# Fitting a nanobody to the helical surface of Cmr5

An exposed helical surface poses a particular chemical problem. Its nonpolar side chains can be buried only by a partner of matching shape, while the polar and charged groups among them must stay in water or find new hydrogen bonds. The target here, the bacterial CRISPR type III-B/RAMP module-associated protein Cmr5, presents such a mixture to a 114-residue nanobody. All structures and effects on binding described here come from computation rather than measurement.

Target sequence: MISQNQKRAAYALEKVKAYLYSLKSEKDKKEFKSFVAGLPAMILQNGFGLTMAFLLSKQKDSEKTKQKVAFDQIKEWVVECSEITKNYFKDTNARSNDKDFLLHINKLDQIQYRTIQQEALNLLEWIKRYAAAFVIDEGD

Starting nanobody: QVQLQESGGGLVQAGGSLRLSCAASGSISSKDLMGWYRQAPGKQREFVAISFFDFTLYAGSVKGRFTISRDNAKNTVYLQMNSLEPEDTAVYYCNVWIGDDSYWGQGTQVTVSA

Predicted starting complex, target first:
Amino acid sequence: MISQNQKRAAYALEKVKAYLYSLKSEKDKKEFKSFVAGLPAMILQNGFGLTMAFLLSKQKDSEKTKQKVAFDQIKEWVVECSEITKNYFKDTNARSNDKDFLLHINKLDQIQYRTIQQEALNLLEWIKRYAAAFVIDEGD
Amino acid sequence: QVQLQESGGGLVQAGGSLRLSCAASGSISSKDLMGWYRQAPGKQREFVAISFFDFTLYAGSVKGRFTISRDNAKNTVYLQMNSLEPEDTAVYYCNVWIGDDSYWGQGTQVTVSA
């Protein structure tokens, strides 16, 4: 049986690798790396719910932004993948509707909210580590 | 650096109304995430309302009674609070996100007497 932390690591590796491969610009790769490195602090300062609302608010019609990519990775993990948190959403439209996801976060009790926030932080440590591993900032 | 200044708090009887204002020192747009939070004595800060574009979300305890809005020409965010209850007593904080940065006001006291 693989641990939940091993599952987070595998998920983060797959998603970070896939996204970085899709980017044509080294600048865009470096922007993603820098952005996800700051996400844990953003959650600690502002809370999980407000941070997720912020990430969604940066969605553009023309292209998927790095904020929306991070939103999708975190949402998919906590709603569909994590054995710790996925049951919080079993009777909701959160999987298919981003705004319903945000609405349901605000209905969670204090224990559930702290749990989902910690689960997101645990995932982001792997996302941050893999972004740092795949995007090198050495003197070019 | 954006500064936020809340105003419009005060003492009001239960069932009354107040309108809170939050003036920003920099420009805000319809895309910028804005919100209101509150903190009662001895409690953690809690979500009240957020808005960006046409999306608005309220805490269950205030839905139907409170309305968040903005006037971008005045760089001001509002919270209209109707049918106030003693449980709404708290310091109310506004929050605005500009770029990737979050800004908080210093708070305004709302006290609802029975």

Residues are numbered sequentially along each chain, without an antibody numbering scheme.

In the starting model, binder residues L33 (CDR1), W97 (CDR3), Y37 and W104 (both framework) gather around target L50. The binder's CDR2 reaches target L56, S57, K99, L102 and L103, and its S102 and W104 hydrogen-bond to target N46. Every swap is made in the binder, and each mutant is compared with the baseline, the best design up to that point.

## 1. L33→F

The prediction for L33→F is a large loss of affinity. In the baseline, this CDR1 leucine lies against target L50, A53 and F54, whereas the mutant cannot be placed on the target with confidence. Phenylalanine is also hydrophobic, so the likely difficulty is fitting a longer, rigid ring into the same space.

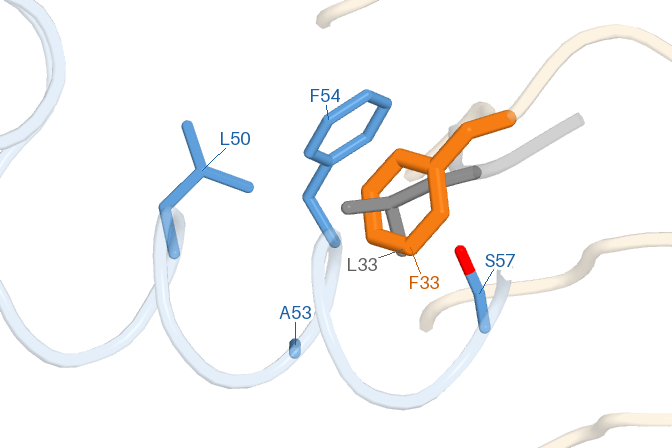
The L33→F swap beside target L50, A53, F54 and S57, with the old side chain in gray, the new one in orange and target residues in blue. Here and below, any dashes link polar atoms that lie close in one sampled model; some don't hold up in repeat predictions, and the text doesn't count them.

## 2. S102→F

S102→F is expected to lower affinity sharply. The CDR3 serine hydrogen-bonds to target N46, and no reliable complex emerges without it. Phenylalanine cannot reproduce that bond and needs far more room, either of which could explain the result.

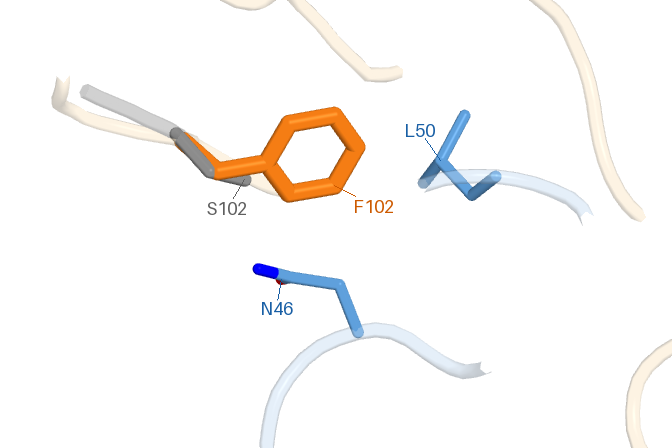
The S102→F swap with target N46 and L50.

## 3. L33→A and L57→Y

For this binder, L33→A with L57→Y greatly hinders predicted binding. Alanine removes most of the side chain that covers target L50, A53 and F54. Tyrosine puts a large ring where the CDR2 leucine meets target L102, L103 and N106. The mutant's position is uncertain, and the two effects cannot be separated.

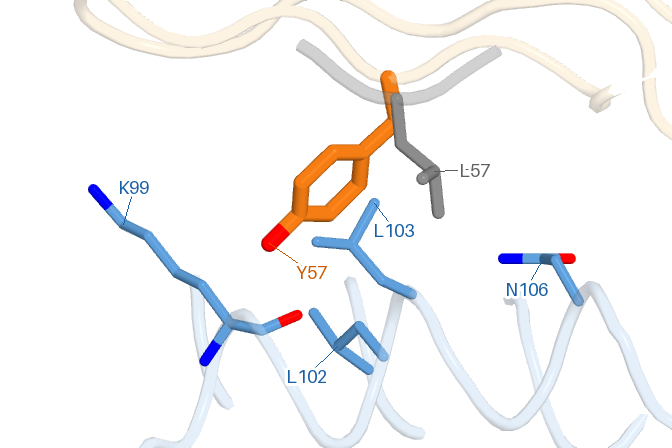
L57→Y with target K99, L102, L103 and N106, the mutant laid onto the baseline's pose.

## 4. F52→S and W97→F

Once F52→S and W97→F are introduced, the modelled interaction strengthens. In CDR3, phenylalanine keeps the tryptophan's contacts with target M42, L50 and F54, though it draws away from N46. In CDR2, serine gives up the old ring's packing against target L56 and S57 and only grazes S57.

Other contacts shift too. Binder L33 reaches target S57, Q44 meets target Q110, and F55 exchanges target L102 for L56. Binder D54 loses its salt bridge to target K99, and G99 its backbone hydrogen bond to target K58. Smaller side chains may let the surfaces settle together more comfortably, although neither swap can be credited alone. Both are carried into the new baseline.

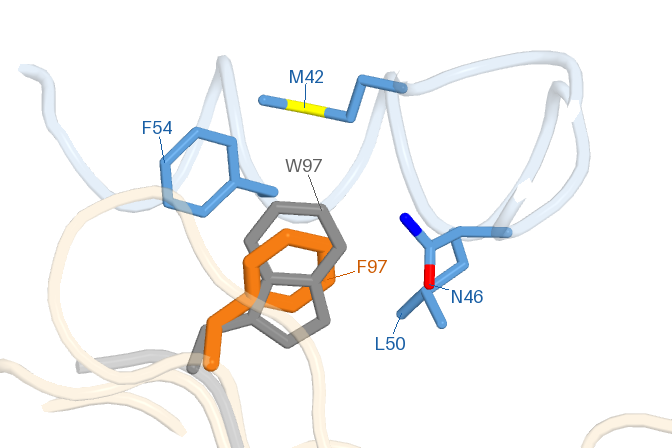
The W97→F swap with target M42, N46, L50 and F54.

## 5. L33→K and L57→F

Set against the new baseline, L33→K with L57→F is predicted to bind far worse. Binder L33 now rests on target A53, F54 and S57, and binder L57 on target K99, L102 and L103. Lysine brings a charge to a largely nonpolar contact, while phenylalanine enlarges the other leucine. Either could be why the mutant finds no dependable placement.

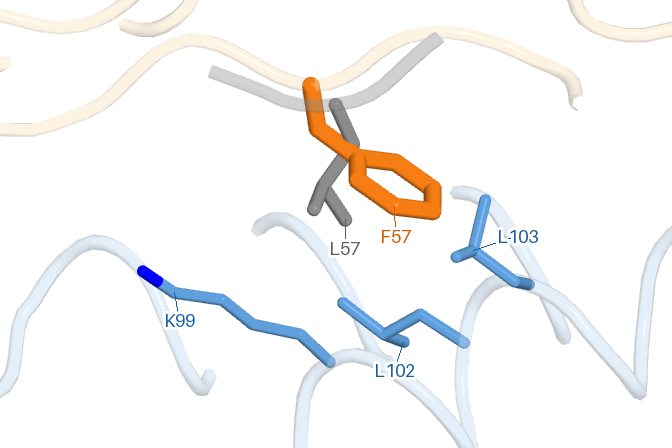
L57→F with target K99, L102 and L103, the mutant superimposed on the baseline's pose.

## 6. L57→I and D100→L

The likely result of L57→I with D100→L is a steep drop in affinity, by the model's estimate. Isoleucine keeps leucine's size but branches closer to the backbone, changing the shape offered to target K99, L102 and L103. The CDR3 aspartate only brushes target M42 and F54, so leucine might seem a reasonable substitute. Yet the complex becomes uncertain, and the old contacts do not reveal why.

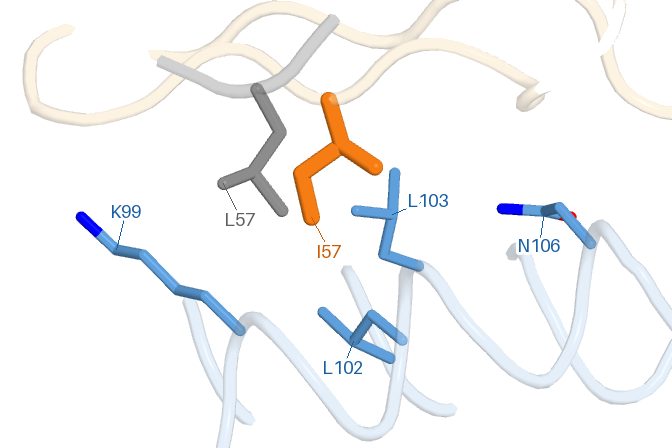
The L57→I swap with target K99, L102, L103 and N106.

## 7. F97→D

F97→D is expected to reduce affinity severely. The binder's ring covers target M42, L50 and F54, and the mutant has no well-defined docking position. Aspartate is too short to cover that patch, and burying its carboxylate would cost hydration with no complementary charge among those residues. This single swap points to a need for nonpolar bulk at position 97.

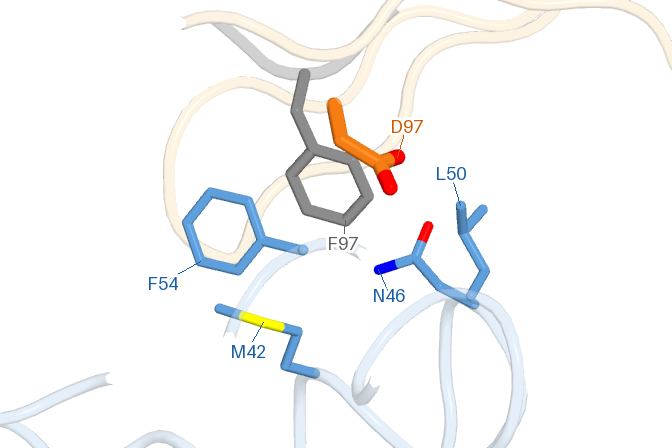
F97→D with target M42, N46, L50 and F54, the mutant laid onto the baseline's pose.

## 8. F97→M and D100→N

For this binder, F97→M with D100→N is about neutral for predicted binding. Methionine retains target L50 and F54 but leaves M42, which the asparagine at position 100 now contacts more fully than aspartate did. New backbone hydrogen bonds link binder K31, F47 and T56 to target K58, N106 and K99, respectively.

A flexible hydrophobic chain can apparently stand in for the ring, at least alongside this asparagine. The extra hydrogen bonds bring no net predicted gain, and the baseline stays.

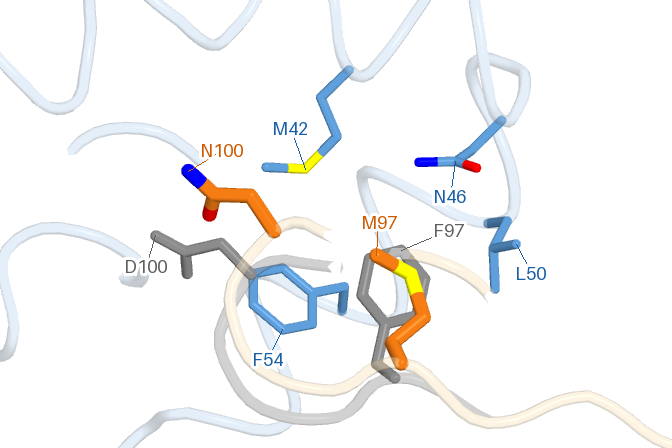
The F97→M and D100→N swaps with target M42, N46, L50 and F54.

## 9. L57→Y and F97→S

With L57→Y and F97→S in place, the computed interaction weakens greatly. The nanobody adopts a different pose, in which Y57 leaves target K99, L102 and L103 for L13, K17 and F134. Binder S97 makes no consistent contact. Losing the hydrophobic cover over target L50 and F54 plausibly undermines the original arrangement, though the tyrosine may contribute.

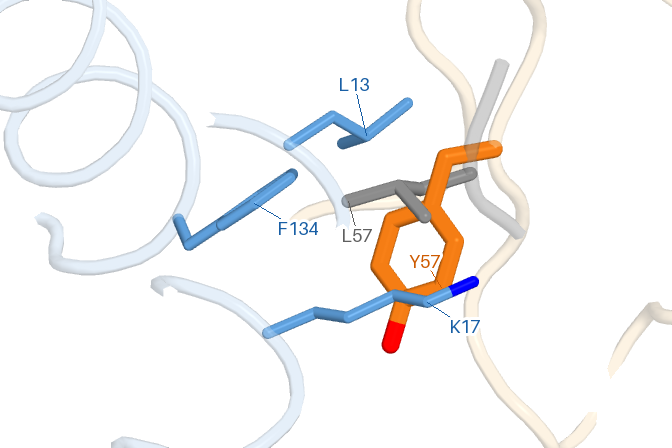
L57→Y with target L13, K17 and F134, the baseline binder laid onto the new pose.

## 10. K31→F and F97→Q

Compared with the baseline, K31→F with F97→Q gives much poorer predicted binding. Again the pose changes. The CDR1 lysine lightly touches target K58 in the baseline, but its replacement finds no stable partner. Binder Q97 lies against target R129 and hydrogen-bonds to its backbone, away from the M42, L50 and F54 patch. Glutamine is close to methionine in size, which suggests that polarity matters at position 97, although the second swap clouds the comparison.

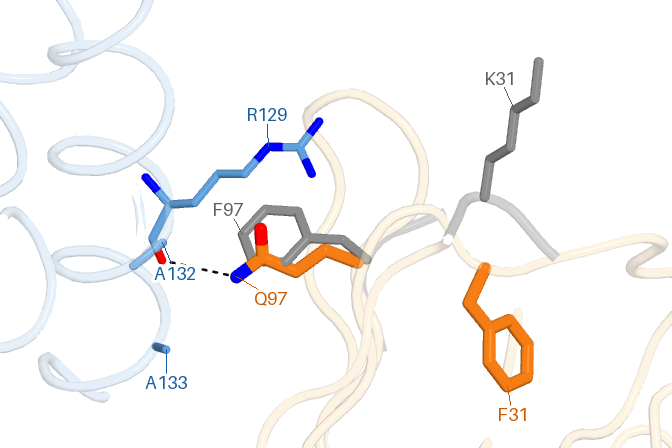
F97→Q and K31→F with target R129, A132 and A133, the baseline binder superimposed on the new pose.

## 11. L33→F

The prediction for L33→F, now in the background containing S52 and F97, is a large loss of affinity. The leucine's fit against target A53, F54 and S57 gives way to an unresolved complex. Two nearly identical results in different backgrounds suggest that the ring itself is a poor match here, even after other interface residues shrink.

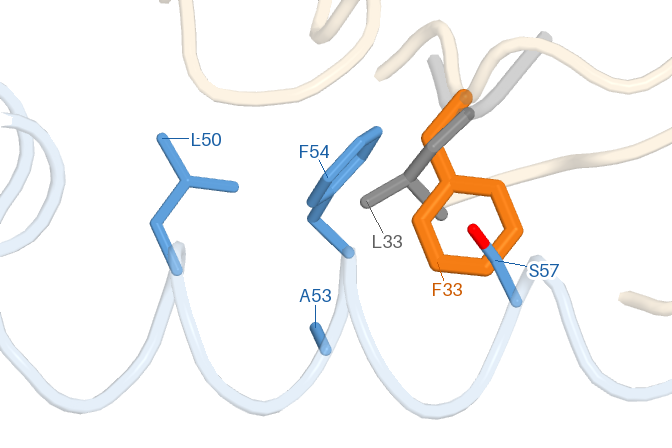
L33→F with target L50, A53, F54 and S57, the mutant laid onto the baseline's pose.

## 12. S102→Y

S102→Y is expected to cut affinity heavily. The serine that hydrogen-bonds to target N46 is gone, and the mutant cannot be docked reliably. Tyrosine has a hydroxyl, but holds it much farther from the backbone. Together with the phenylalanine mutant, this suggests that the position needs a compact side chain, a closely placed hydroxyl, or both.

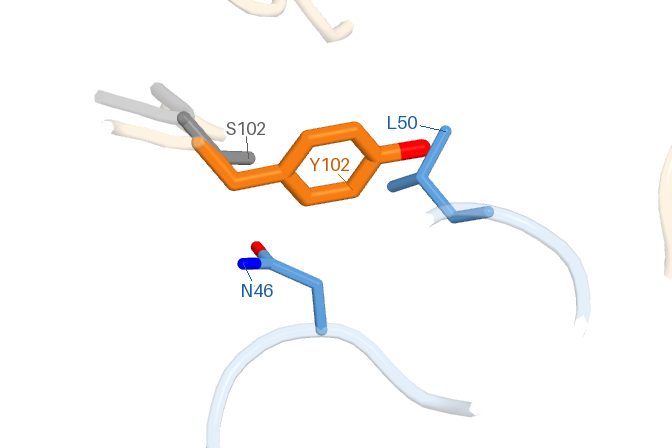
S102→Y with target N46 and L50, the mutant superimposed on the baseline's pose.

## 13. S52→V and D100→L

For this binder, S52→V with D100→L hinders predicted binding. In the baseline, the serine skims target S57 and the aspartate skims M42 and F54. The mutant binds in another modelled pose, with V52 against target W126 and Y130, and L100 against E125 and K128. Added hydrophobic surface may favor a competing site without improving the intended one. Both mutants carrying L100 fare poorly, but neither isolates it.

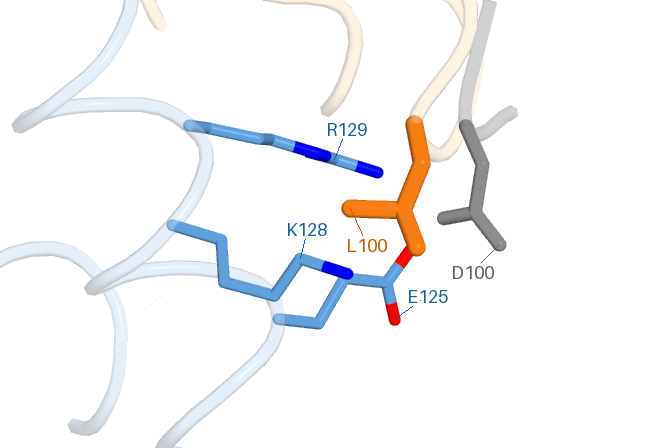
D100→L with target E125, K128 and R129, the baseline binder laid onto the new pose.

## 14. L33→V and D54→N

Once L33→V and D54→N are introduced, the modelled interaction weakens. The shorter valine keeps target F54 but no longer reaches A53 or S57. In CDR2, the aspartate's faint contacts with target Q59 and K99 become equally faint ones with S57 and Q59. Binder I50 gains contact with target A53, and W104 with N46, without making up the difference. Reduced coverage at position 33 is a plausible cause, though the lost charge at 54 may also matter.

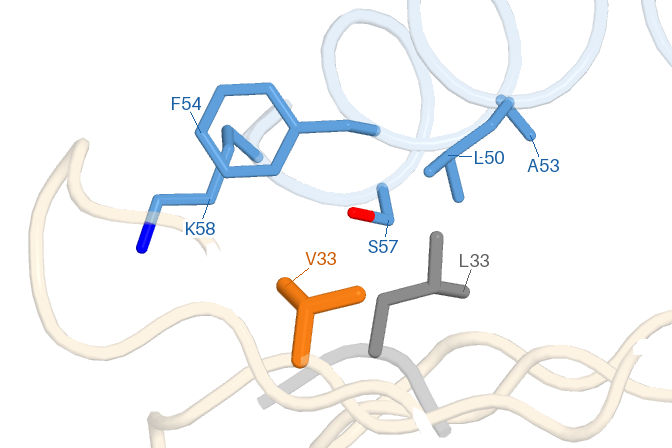
The L33→V swap with target L50, A53, F54, S57 and K58.

## 15. S52→Y and F55→V

Relative to the baseline, S52→Y with F55→V is predicted to bind much more weakly, and its placement is uncertain. Tyrosine restores bulk where serine just reaches target S57. Valine removes the CDR2 ring that spans target L56, S57 and K99. The starting design accommodates a ring at position 52, so the shortened residue 55 is a reasonable suspect, but it is not tested alone.

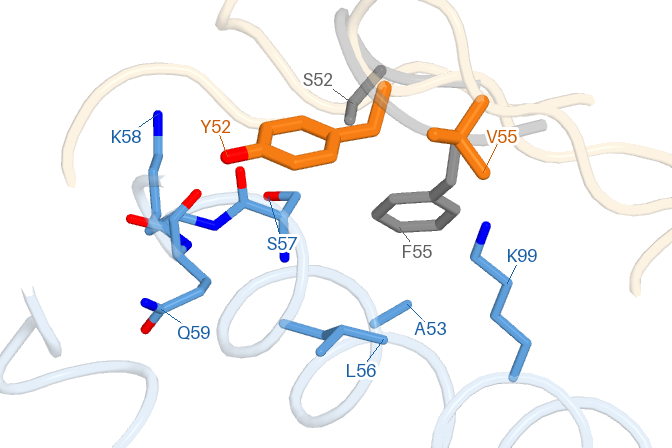
F55→V and S52→Y with target A53, L56, S57, K58, Q59 and K99, the mutant laid onto the baseline's pose.

## 16. D54→E and N95→F

The prediction for D54→E with N95→F is a gain in affinity. Glutamate preserves the charge and adds a methylene group, replacing marginal contacts with target Q59 and K99 by closer packing against S57 and Q59. In CDR3, the asparagine scarcely reaches target L50, whereas phenylalanine sits against it. Binder F55 also regains target L102.

Both swaps appear to fill underused space, with a polar side chain beside polar neighbors and a ring beside a leucine. Their separate contributions are unknown, and both enter the baseline.

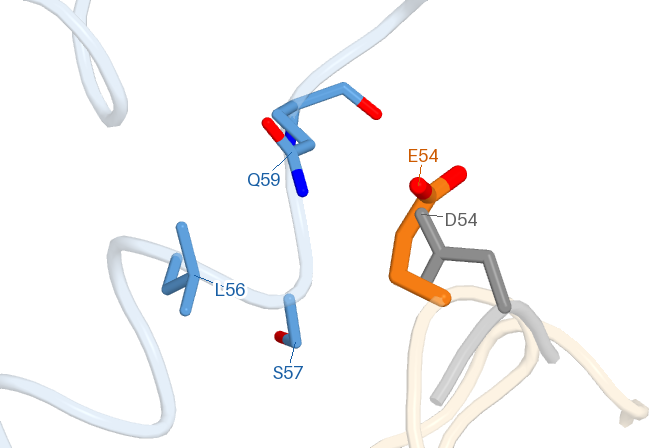
The D54→E swap with target L56, S57 and Q59.

## 17. I50→Y

I50→Y is expected to raise affinity for the target. This CDR2 isoleucine makes only glancing contact with target A53, while tyrosine lies against both A53 and L50. Binder K31 also gains a backbone hydrogen bond to target K58. The ring probably fills a gap over the small alanine and buries more of the leucine. Because the swap is made alone, the predicted gain can be assigned to it, and it is kept.

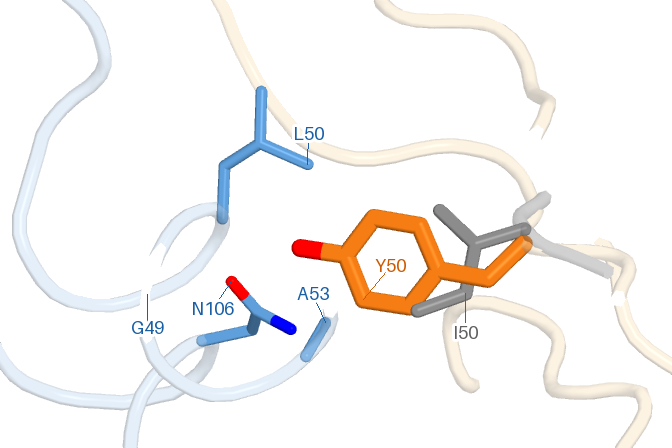
The I50→Y swap with target G49, L50, A53 and N106.

## The resulting design

The best design overall carries I50→Y, F52→S, D54→E, N95→F and W97→F. Its interface is modelled with confidence, and it is predicted to bind far better than the starting nanobody.

Final nanobody: QVQLQESGGGLVQAGGSLRLSCAASGSISSKDLMGWYRQAPGKQREFVAYSSFEFTLYAGSVKGRFTISRDNAKNTVYLQMNSLEPEDTAVYYCFVFIGDDSYWGQGTQVTVSA

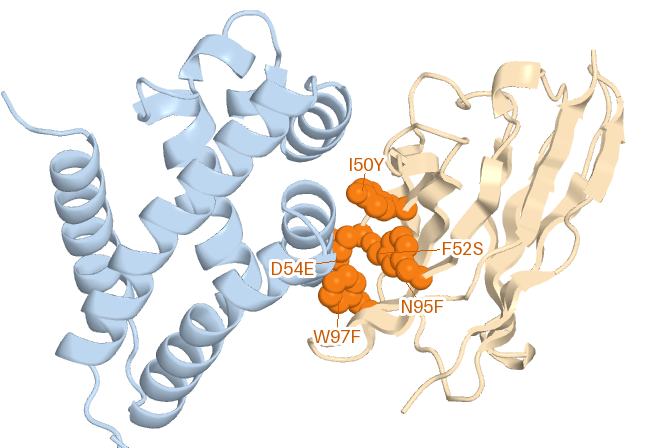
The whole final complex, with the target in pale blue, the binder in pale orange and side chains that differ from the start as orange spheres.

## What this target wants

The predictions favor close nonpolar coverage of target L50 and its neighbors M42, A53 and F54. Binder Y37, Y50, F95, F97 and W104 surround that leucine. Position 97 calls for a sizeable hydrophobic residue, with phenylalanine retained and methionine tolerated in one combination. Leucine remains the preferred fit at binder position 33, against target A53, F54 and S57.

Binder F55 and L57 extend the interface to target K99 and L102, with F55 also covering L56 and L57 reaching L103. The predictions favor keeping this ring and this leucine, although their replacements are tested only in pairs. Among the polar contacts, the preferred design has binder S102 hydrogen-bonding to target N46, K31 and D32 engaging target K58 through a backbone hydrogen bond and a salt bridge, and E54 beside target S57 and Q59.

The models argue against rings at binder positions 33 and 102, polar or charged residues at 97 and, less conclusively, leucine at 100. They favor added bulk where a short side chain leaves a gap beside target L50, and caution where a residue already fits closely.